Client: The target is a DRTGG domain-containing protein: MKIEEIAGILNAEILTDFSNEDTDIVYGFASDLMSDVLAYANNESLLVTGLNNMQVIRTAEMMDMSTVLFVRGKRPGKDLLDLASENSVTVLATNYTMFKTCGLLVLNGMKGIESNE

The starting nanobody is: EVQLVESGGGLVQPGRSLTLSCAASGFTVSDYKMTWYRQAPGKQRELVAFIKRRRTGYADSVKGRFTISRDNAKNSIYLQMNSLRPEDTALYYCAAKEGFSLASPIQKTYWGQGTQVTVSS

In silico complex, binder last:
């Protein structure tokens, strides 16, 4: 899925001033616990979170994830958006809850990450 | 010692092409987020294009006209600028940005001195 398609599905706002042209997002990973993101996510995943904290951007950068989506109407402040732009991380925000967000993404073809050893 | 040296700037007519180069030493370009920025007089510095691993991205104002690439053998990045416009006139900088580590939220950014691009009749 492209970022614009995801935004359309989720009625989401694109909050960054720069988007990744070559990003095609295949997987989603939803968590408010960044240690789980570091342990289980991959760089092909959309990070879905309700945690409105700078650590989300640091975690996405460490995992080489291109895109972060905030749920429940969480709107990141300017400092977070500046950090995201400096690290070329696209930021989206939706008013939908975590469960509805994940459901809409899966119904529209986004894959989950399989838990392998 | 980390160094970034830009070259290839100059005066060109609108509609022409120009290729900028950034040669890096003291680190491996494929391990860093490499970015071209530009700054016109009286304006804020803006991101033009980046390359990180397999991902590339562009500012909306240059999409379809500019292409970033990396040559690992020469430890260099390039910016191919086609269909140049007067509004592309700026000092163009190469930058290299470290990733975050588990131990530190601080990133170092290394900058070149810049190469001037002027687009006018």
């Amino acid at each position: 899925m492209k970022i614009e398609e995801i935004a359309g599905i989720l009625n989401a706002e694109i909050l960054t001033d720069f988007s990744n042209e070559d990003t095609d997002i295949v997987y989603g990973f939803a968590s408010d616990l960044m240690s789980d993101v570091l342990a289980y996510a991959n760089n092909e995943s959309l990070l879905v979170t309700g945690l409105n904290n700078m650590q989300v951007i640091r975690t996405a950068e460490m995992m080489d994830m291109s895109t972060v989506l905030f749920v429940r109407g969480k709107r990141p402040g300017k400092d977070l958006l500046d950090l995201a732009s400096e690290n070329s991380v696209t930021v989206l925000a939706t008013n939908y809850t975590m469960f509805k967000t994940c459901g809409l993404l899966v119904l529209n073809g986004m894959k989950g990450i399989e838990s392998n050893e | 010692e980390v160094q970034l040296v830009e070259s290839g700037g100059g005066l060109v007519q609108p509609g022409r092409s120009l290729t900028l180069s950034c040669a890096a030493s003291g680190f491996t370009v494929s391990d860093y987020k490499m970015t071209w920025y530009r700054q016109a007089p009286g304006k804020q510095r803006e991101l033009v294009a980046f390359i990180k691993r397999r991902r590339t991205g562009y500012a909306d104002s240059v999409k379809g006209r500019f292409t970033i690439s990396r040559d690992n053998a020469k430890n260099s990045i390039y910016l191919q600028m086609n269909s140049l416009r007067p509004e592309d006139t700026a000092l163009y900088y190469c930058a290299a940005k470290e990733g975050f580590s588990l131990a530190s939220p601080i990133q170092k950014t290394y900058w070149g001195q810049g190469t001037q691009v002027t687009v006018s009749s």

Consultant: The structures and binding outcomes here are all predictions, with no measurements behind them.

Client: Numbering sequentially along each chain, the first design is K33->I + P105->A. Binder K33 in CDR1 hydrogen-bonds to target S88 and the E86 backbone, while P105 in CDR3 rests against target R58. Is it correct to say that this variant outperforms the starting nanobody?

Consultant: No, it is predicted to underperform badly, with no reliable placement on the target. Isoleucine cannot make lysine's side-chain hydrogen bonds, a plausible cause, though either substitution could contribute. The starting nanobody remains the template, the best design so far.

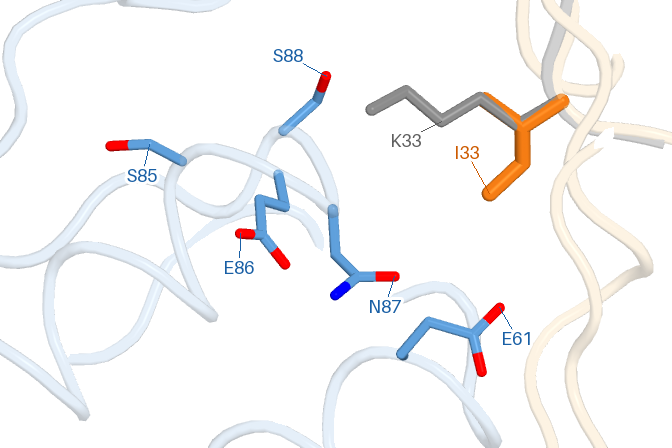
K33->I overlaid on the starting pose near target E61 and S85 to S88, with the old side chain gray, the new one orange and target residues blue. Each close-up shows one of several predicted models, with close polar atoms joined by dashes; the description keeps to bonds found in a majority of the models.

Client: Binder F100 in CDR3 lies against target R58, E61, M62 and L83, and P105 against R58. Will the target be bound less tightly after F100->E + P105->Q?

Consultant: Yes, far less tightly in the prediction, and no convincing complex forms. Glutamate replaces an aromatic surface with a negative charge beside target E61, which probably hurts, though its effect isn't isolated.

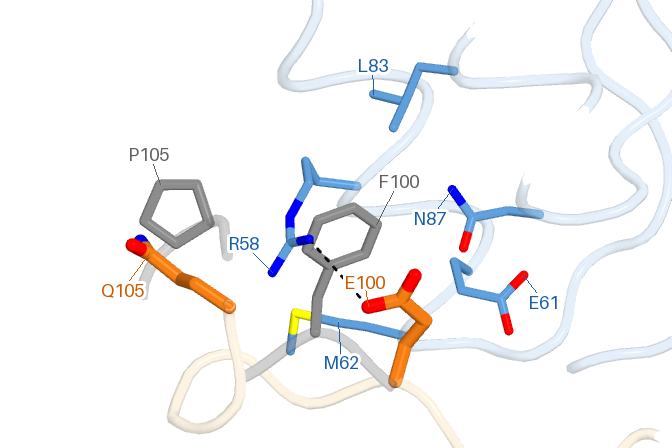
F100->E + P105->Q with target R58, E61, M62 and L83.

Client: Binder T56 in CDR2 grazes target E21 and D22, and G99 in CDR3 grazes E61. Does T56->H + G99->F improve binding?

Consultant: Yes, predicted binding goes up, and this becomes the template. H56 rests against target E21, and their backbones hydrogen-bond, while F99 only brushes E61. Binder K52 gains a hydrogen bond to the target backbone at N87, and R55 at N43 and D64. However, K52 loses its D64 salt bridge, and F100 its L83 contact and backbone bond to E61. A better-seated CDR2 may explain the gain, but neither substitution alone can be credited.

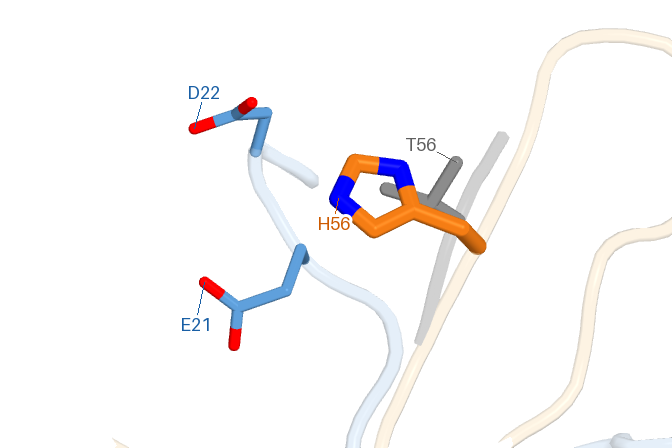
T56->H beside target E21 and D22.

Client: In CDR2, F50 contacts target F18, N20 and S88, while K52 pairs with target E61 and bonds to the N87 backbone. Does F50->T + K52->R outperform the template?

Consultant: No, it is predicted to fall far short, without a trustworthy pose. Threonine probably covers too little of the ring's patch, and arginine, though still positive, may not fit where lysine does.

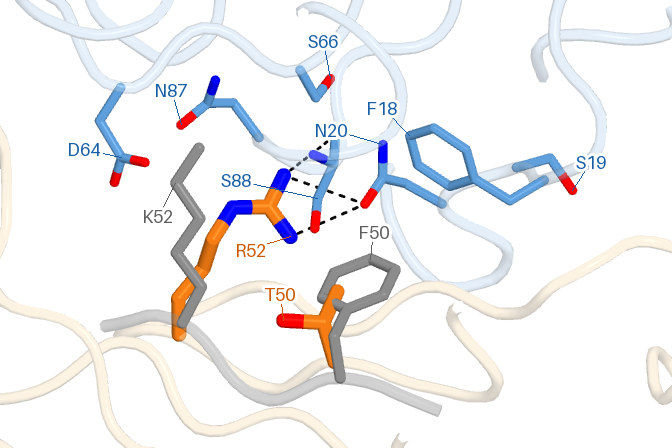
F50->T + K52->R with target F18, N20, N87 and S88.

Client: Binder K33 bonds to target E86 and S88, and H56 lies along target E21. Will binding be weaker after K33->Y + H56->S?

Consultant: Yes, it is expected to be much weaker, and the new contacts can't be assigned. A rigid tyrosine may be unable to reproduce lysine's hydrogen bonds, while serine offers E21 less surface.

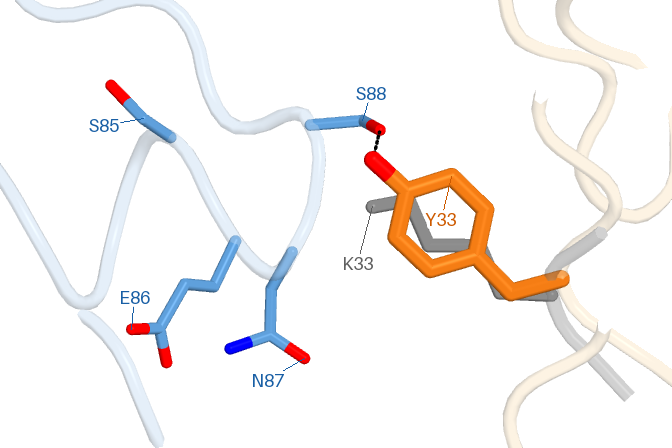
K33->Y near target S85 to S88.

Client: Binder R55 in CDR2 forms a salt bridge with target D64, bonds to the N43 and D64 backbones and touches S66. K97 in CDR3 pairs with target E86. Does R55->Y + K97->S bind better?

Consultant: No, modelled binding is worse. Y55 keeps the backbone bonds and lies against target T23, D64 and S66, but S97 has no lasting contact. Binder F50 also stops packing against N20, and H56 against E21. Losing the salt bridges to D64 and E86 is the likely cost.

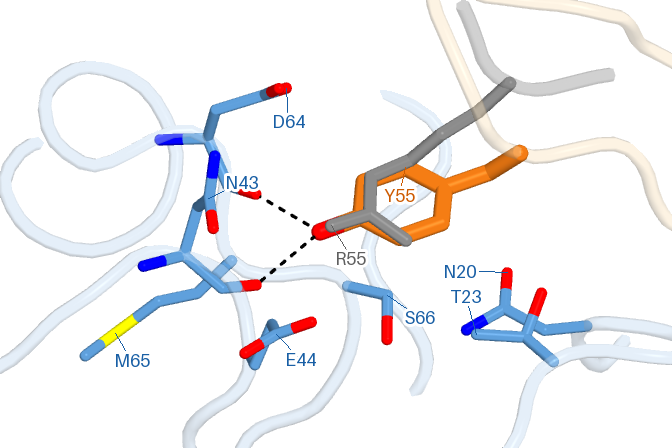
R55->Y among target T23, N43, D64 and S66.

Client: Binder R53 and R55 both pair with target D64, and F100 covers target R58, E61 and M62. Is it fair to say that R53->N + R55->H + F100->K beats the template?

Consultant: No, it is predicted to do far worse, with no dependable docking. Removing positive charge near D64 together with the aromatic ring probably undermines both CDR2 and CDR3.

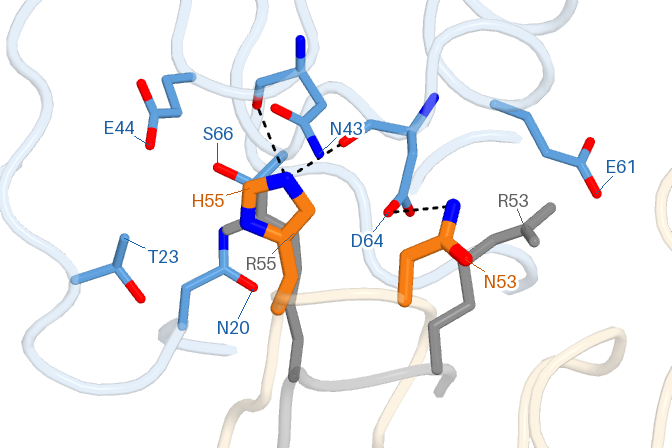
R53->N + R55->H near target N43, E61, D64 and S66.

Client: In CDR3, L102 rests on target M62, S104 has no stable contact, and P105 now just skims target R58. Will the target be held less tightly after L102->P + S104->N + P105->L?

Consultant: No, more tightly by the prediction, so this is the new template. P102 only brushes M62, L105 brushes R58, and N104 makes no lasting contact. Elsewhere, binder K33 settles against S88 and F99 against E61, and F100 regains its backbone bond to E61. The binder-to-target links F50 to F18, K52 to E61 and Q107 to R58 are lost. Moving the proline may reshape the loop, but the new residues' own contacts don't explain the gain.

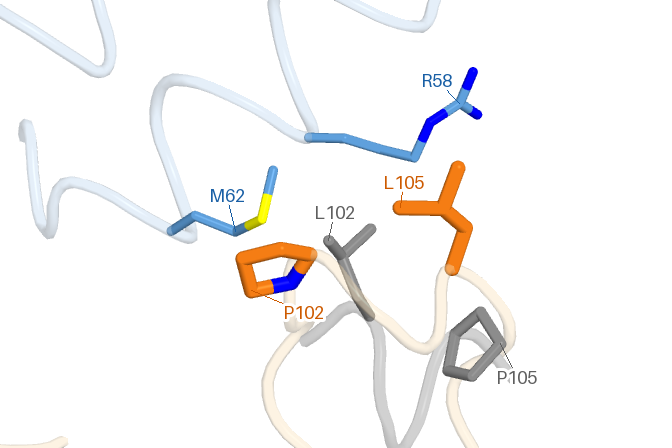
L102->P + P105->L with target R58 and M62.

Client: Binder R53 now forms salt bridges with target E61 and D64 and bonds to the E61 backbone. S101 in CDR3 grazes target M62. Does R53->N + S101->L help binding?

Consultant: No, computed binding drops sharply, leaving no credible pose. Short, neutral asparagine presumably cannot span the two acids, although the bulkier leucine may also interfere.

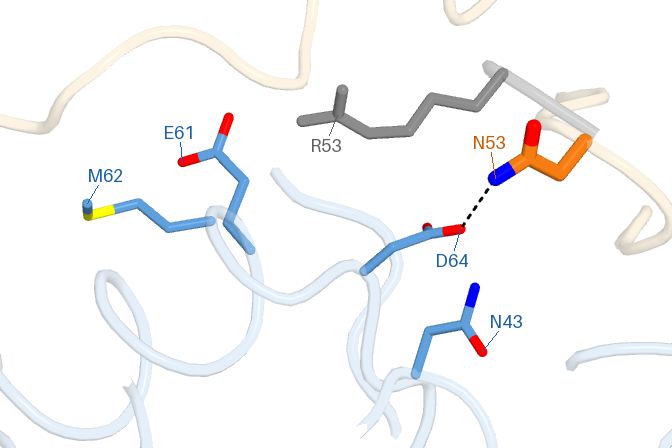
R53->N near target N43, E61, M62 and D64.

Client: Binder F50 contacts target N20 and S88. Y58, also in CDR2, pairs backbones with target S19 and leans on E21. Is it correct that F50->R + Y58->R outperforms the template?

Consultant: No, it is predicted to underperform by a wide margin, and its placement is uncertain. Even with acidic E21 nearby, flexible positive side chains seem a poor exchange for these rings.

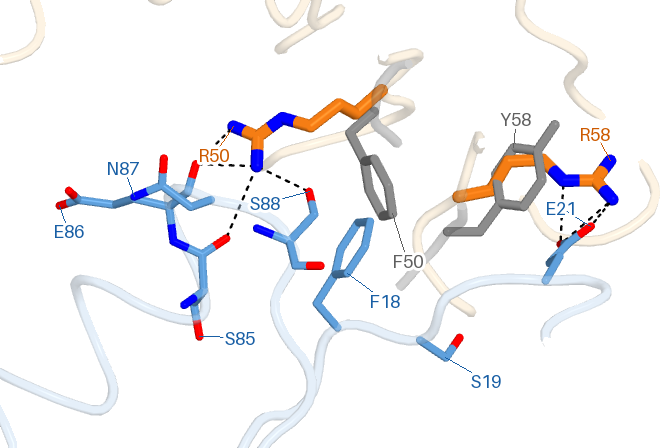
F50->R + Y58->R with target F18, S19, E21 and S88.

Client: Binder R53 bridges target E61 and D64, while F100 contacts target R58, E61, M62 and L83. Will binding weaken after R53->K + F100->L?

Consultant: Yes, greatly, according to the model. K53 only grazes D64. L100 still meets R58, E61 and M62, but lacks the L83 contact and the backbone bond to E61. Binder K52 trades its N87 bond for salt bridges to E61 and D64, and K33 no longer packs against N87 and S88. Preserving charge and hydrophobicity appears insufficient: arginine's broad tip, phenylalanine's ring, or both may matter.

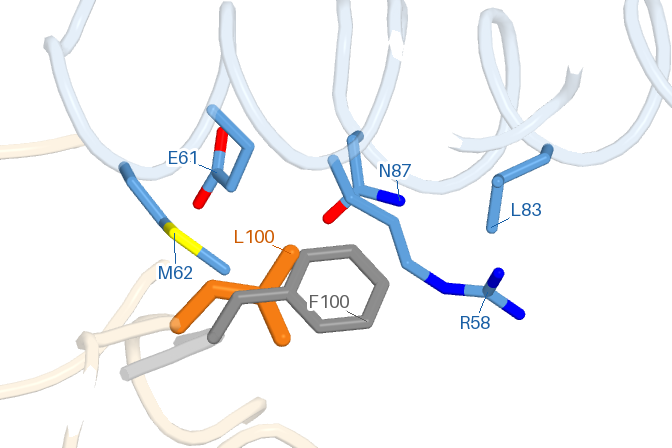
F100->L among target R58, E61, M62 and L83.

Client: Binder F50 sits against target N20 and S88, and F99 against target E61. Does F50->Y + F99->I make the nanobody bind better?

Consultant: No, predicted binding is far worse, with no well-defined complex. The added hydroxyl may be hard to accommodate, or branched isoleucine may distort CDR3; this pair can't tell us which.

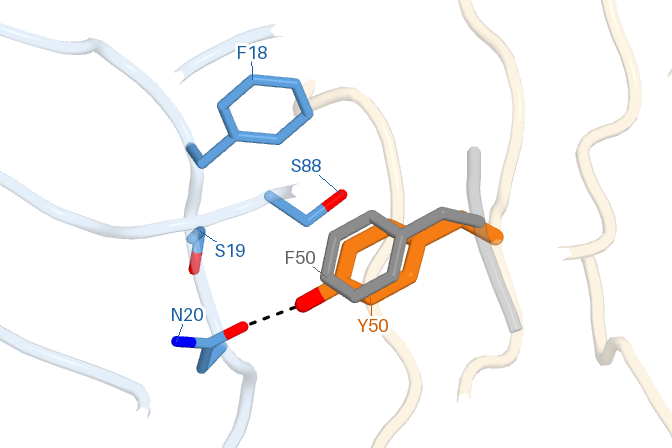
F50->Y beside target F18, S19, N20 and S88.

Client: Binder K33 engages target E86, N87 and S88, and F50 touches target N20 and S88. Would you say K33->R + F50->I outperforms the template?

Consultant: No, it is expected to do much worse, and no reliable pose emerges. Both original residues meet S88, so that patch may be sensitive to shape even when side-chain chemistry stays similar.

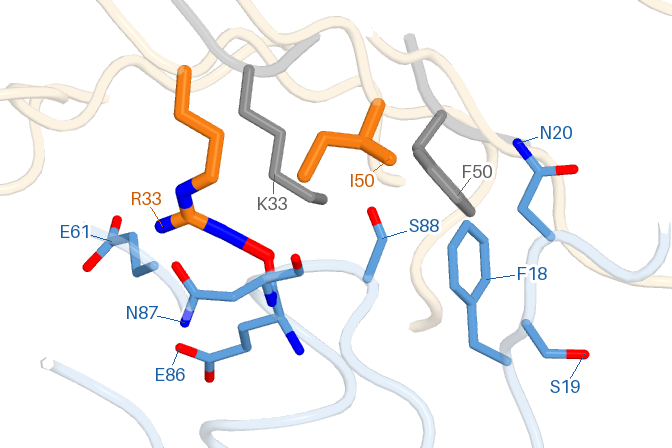
K33->R + F50->I with target F18, N20 and E86 to S88.

Client: Neither A103 nor I106 in CDR3 makes a lasting target contact. Will the target be bound less tightly after A103->E + I106->T?

Consultant: No, it is predicted to be bound more tightly, and this design becomes the template. E103 and T106 have no stable target contact either, so contacts don't explain the result. More polar residues might suit an exposed stretch of loop, but that is a guess.

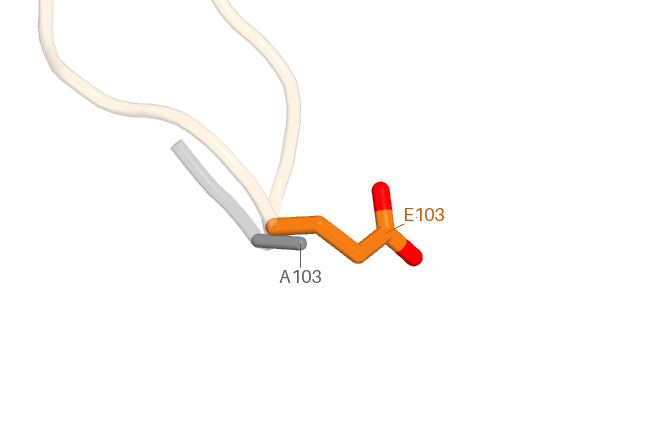
A103->E, with no target residue near enough to be drawn.

Client: Binder F50 now covers target F18, N20 and S88, and K52 bonds to the target's N87 backbone. Does F50->L + K52->Q improve binding?

Consultant: No, computed binding falls steeply, and the nanobody has no clear position. Leucine lacks the flat ring and glutamine the positive charge; either loss could unseat CDR2.

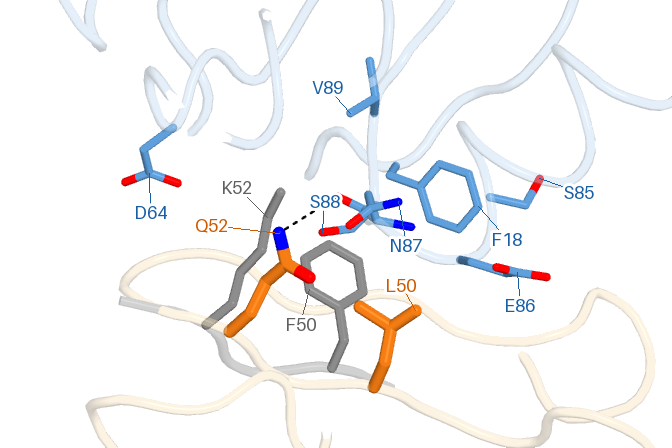
F50->L + K52->Q near target F18, D64, N87 and S88.

Client: Binder R55 engages target N43, D64 and S66. In CDR3, L105 skims target R58 and Q107 bonds to N87. Is it correct to say that R55->Y + L105->M + Q107->N beats the template?

Consultant: No, it is modelled as far weaker. Y55 touches D64 and S66 without arginine's salt bridge or hydrogen bonds, M105 has no persistent contact, and N107 bonds to target R58 and E61. Binder K33 shifts from E86 and S88 to bonds with E61 and N87, while framework E46 approaches the like-charged target D17. This suggests a less favorable seating overall.

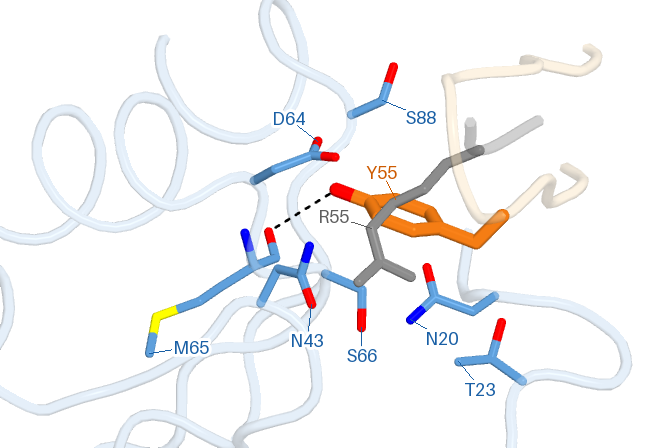
R55->Y with target N43, D64 and S66.

Client: Binder R55 has those same contacts, and Y58 lies along target S19 and E21. Will binding be looser after R55->S + Y58->I?

Consultant: Yes, it is predicted to be looser. I58 keeps the S19 backbone bond and E21 contact, but S55 merely brushes target N20, T23 and S66. Binder K33 again leaves E86 and S88. The contacts point toward the missing arginine, though isoleucine may contribute.

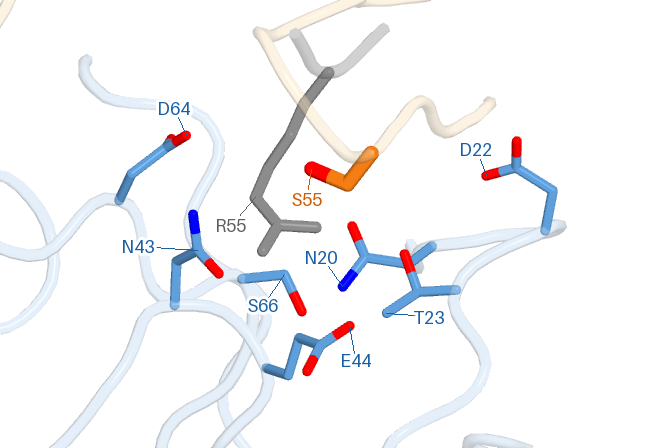
R55->S among target N20, T23, N43, D64 and S66.

Client: Which design is best overall?

Consultant: The one carrying T56->H + G99->F + L102->P + A103->E + S104->N + P105->L + I106->T. It is predicted to bind far better than the start, with moderate confidence in its interface. Its sequence is: EVQLVESGGGLVQPGRSLTLSCAASGFTVSDYKMTWYRQAPGKQRELVAFIKRRRHGYADSVKGRFTISRDNAKNSIYLQMNSLRPEDTALYYCAAKEFFSPENLTQKTYWGQGTQVTVSS

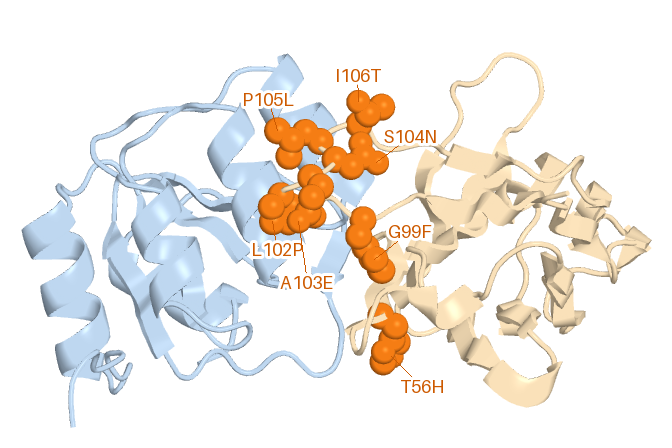
The whole final complex, with the target pale blue, the binder pale orange and side chains that differ from the start as orange spheres.

Client: What does this target want from a binder?

Consultant: The predictions favor positive side chains facing its acids and backbone carbonyls: binder R53 at target E61 and D64, R55 at D64 and N43, K33 at E86 and S88, and K52 at N87. They also favor aromatic rings, with binder F50 against target F18, N20 and S88, F100 against R58, E61 and M62, and F99 beside E61. Binder H56, Y58 and D60 add backbone pairing with target E21, S19 and D17, respectively.

They argue against removing those charges or replacing F50 or F100. Even designs with conservative swaps there lose, although substitutions always come in groups, so each position's role is inferred. The room for predicted improvement lies at position 56 and in the lightly engaged parts of CDR3, with the charged and aromatic anchors left intact.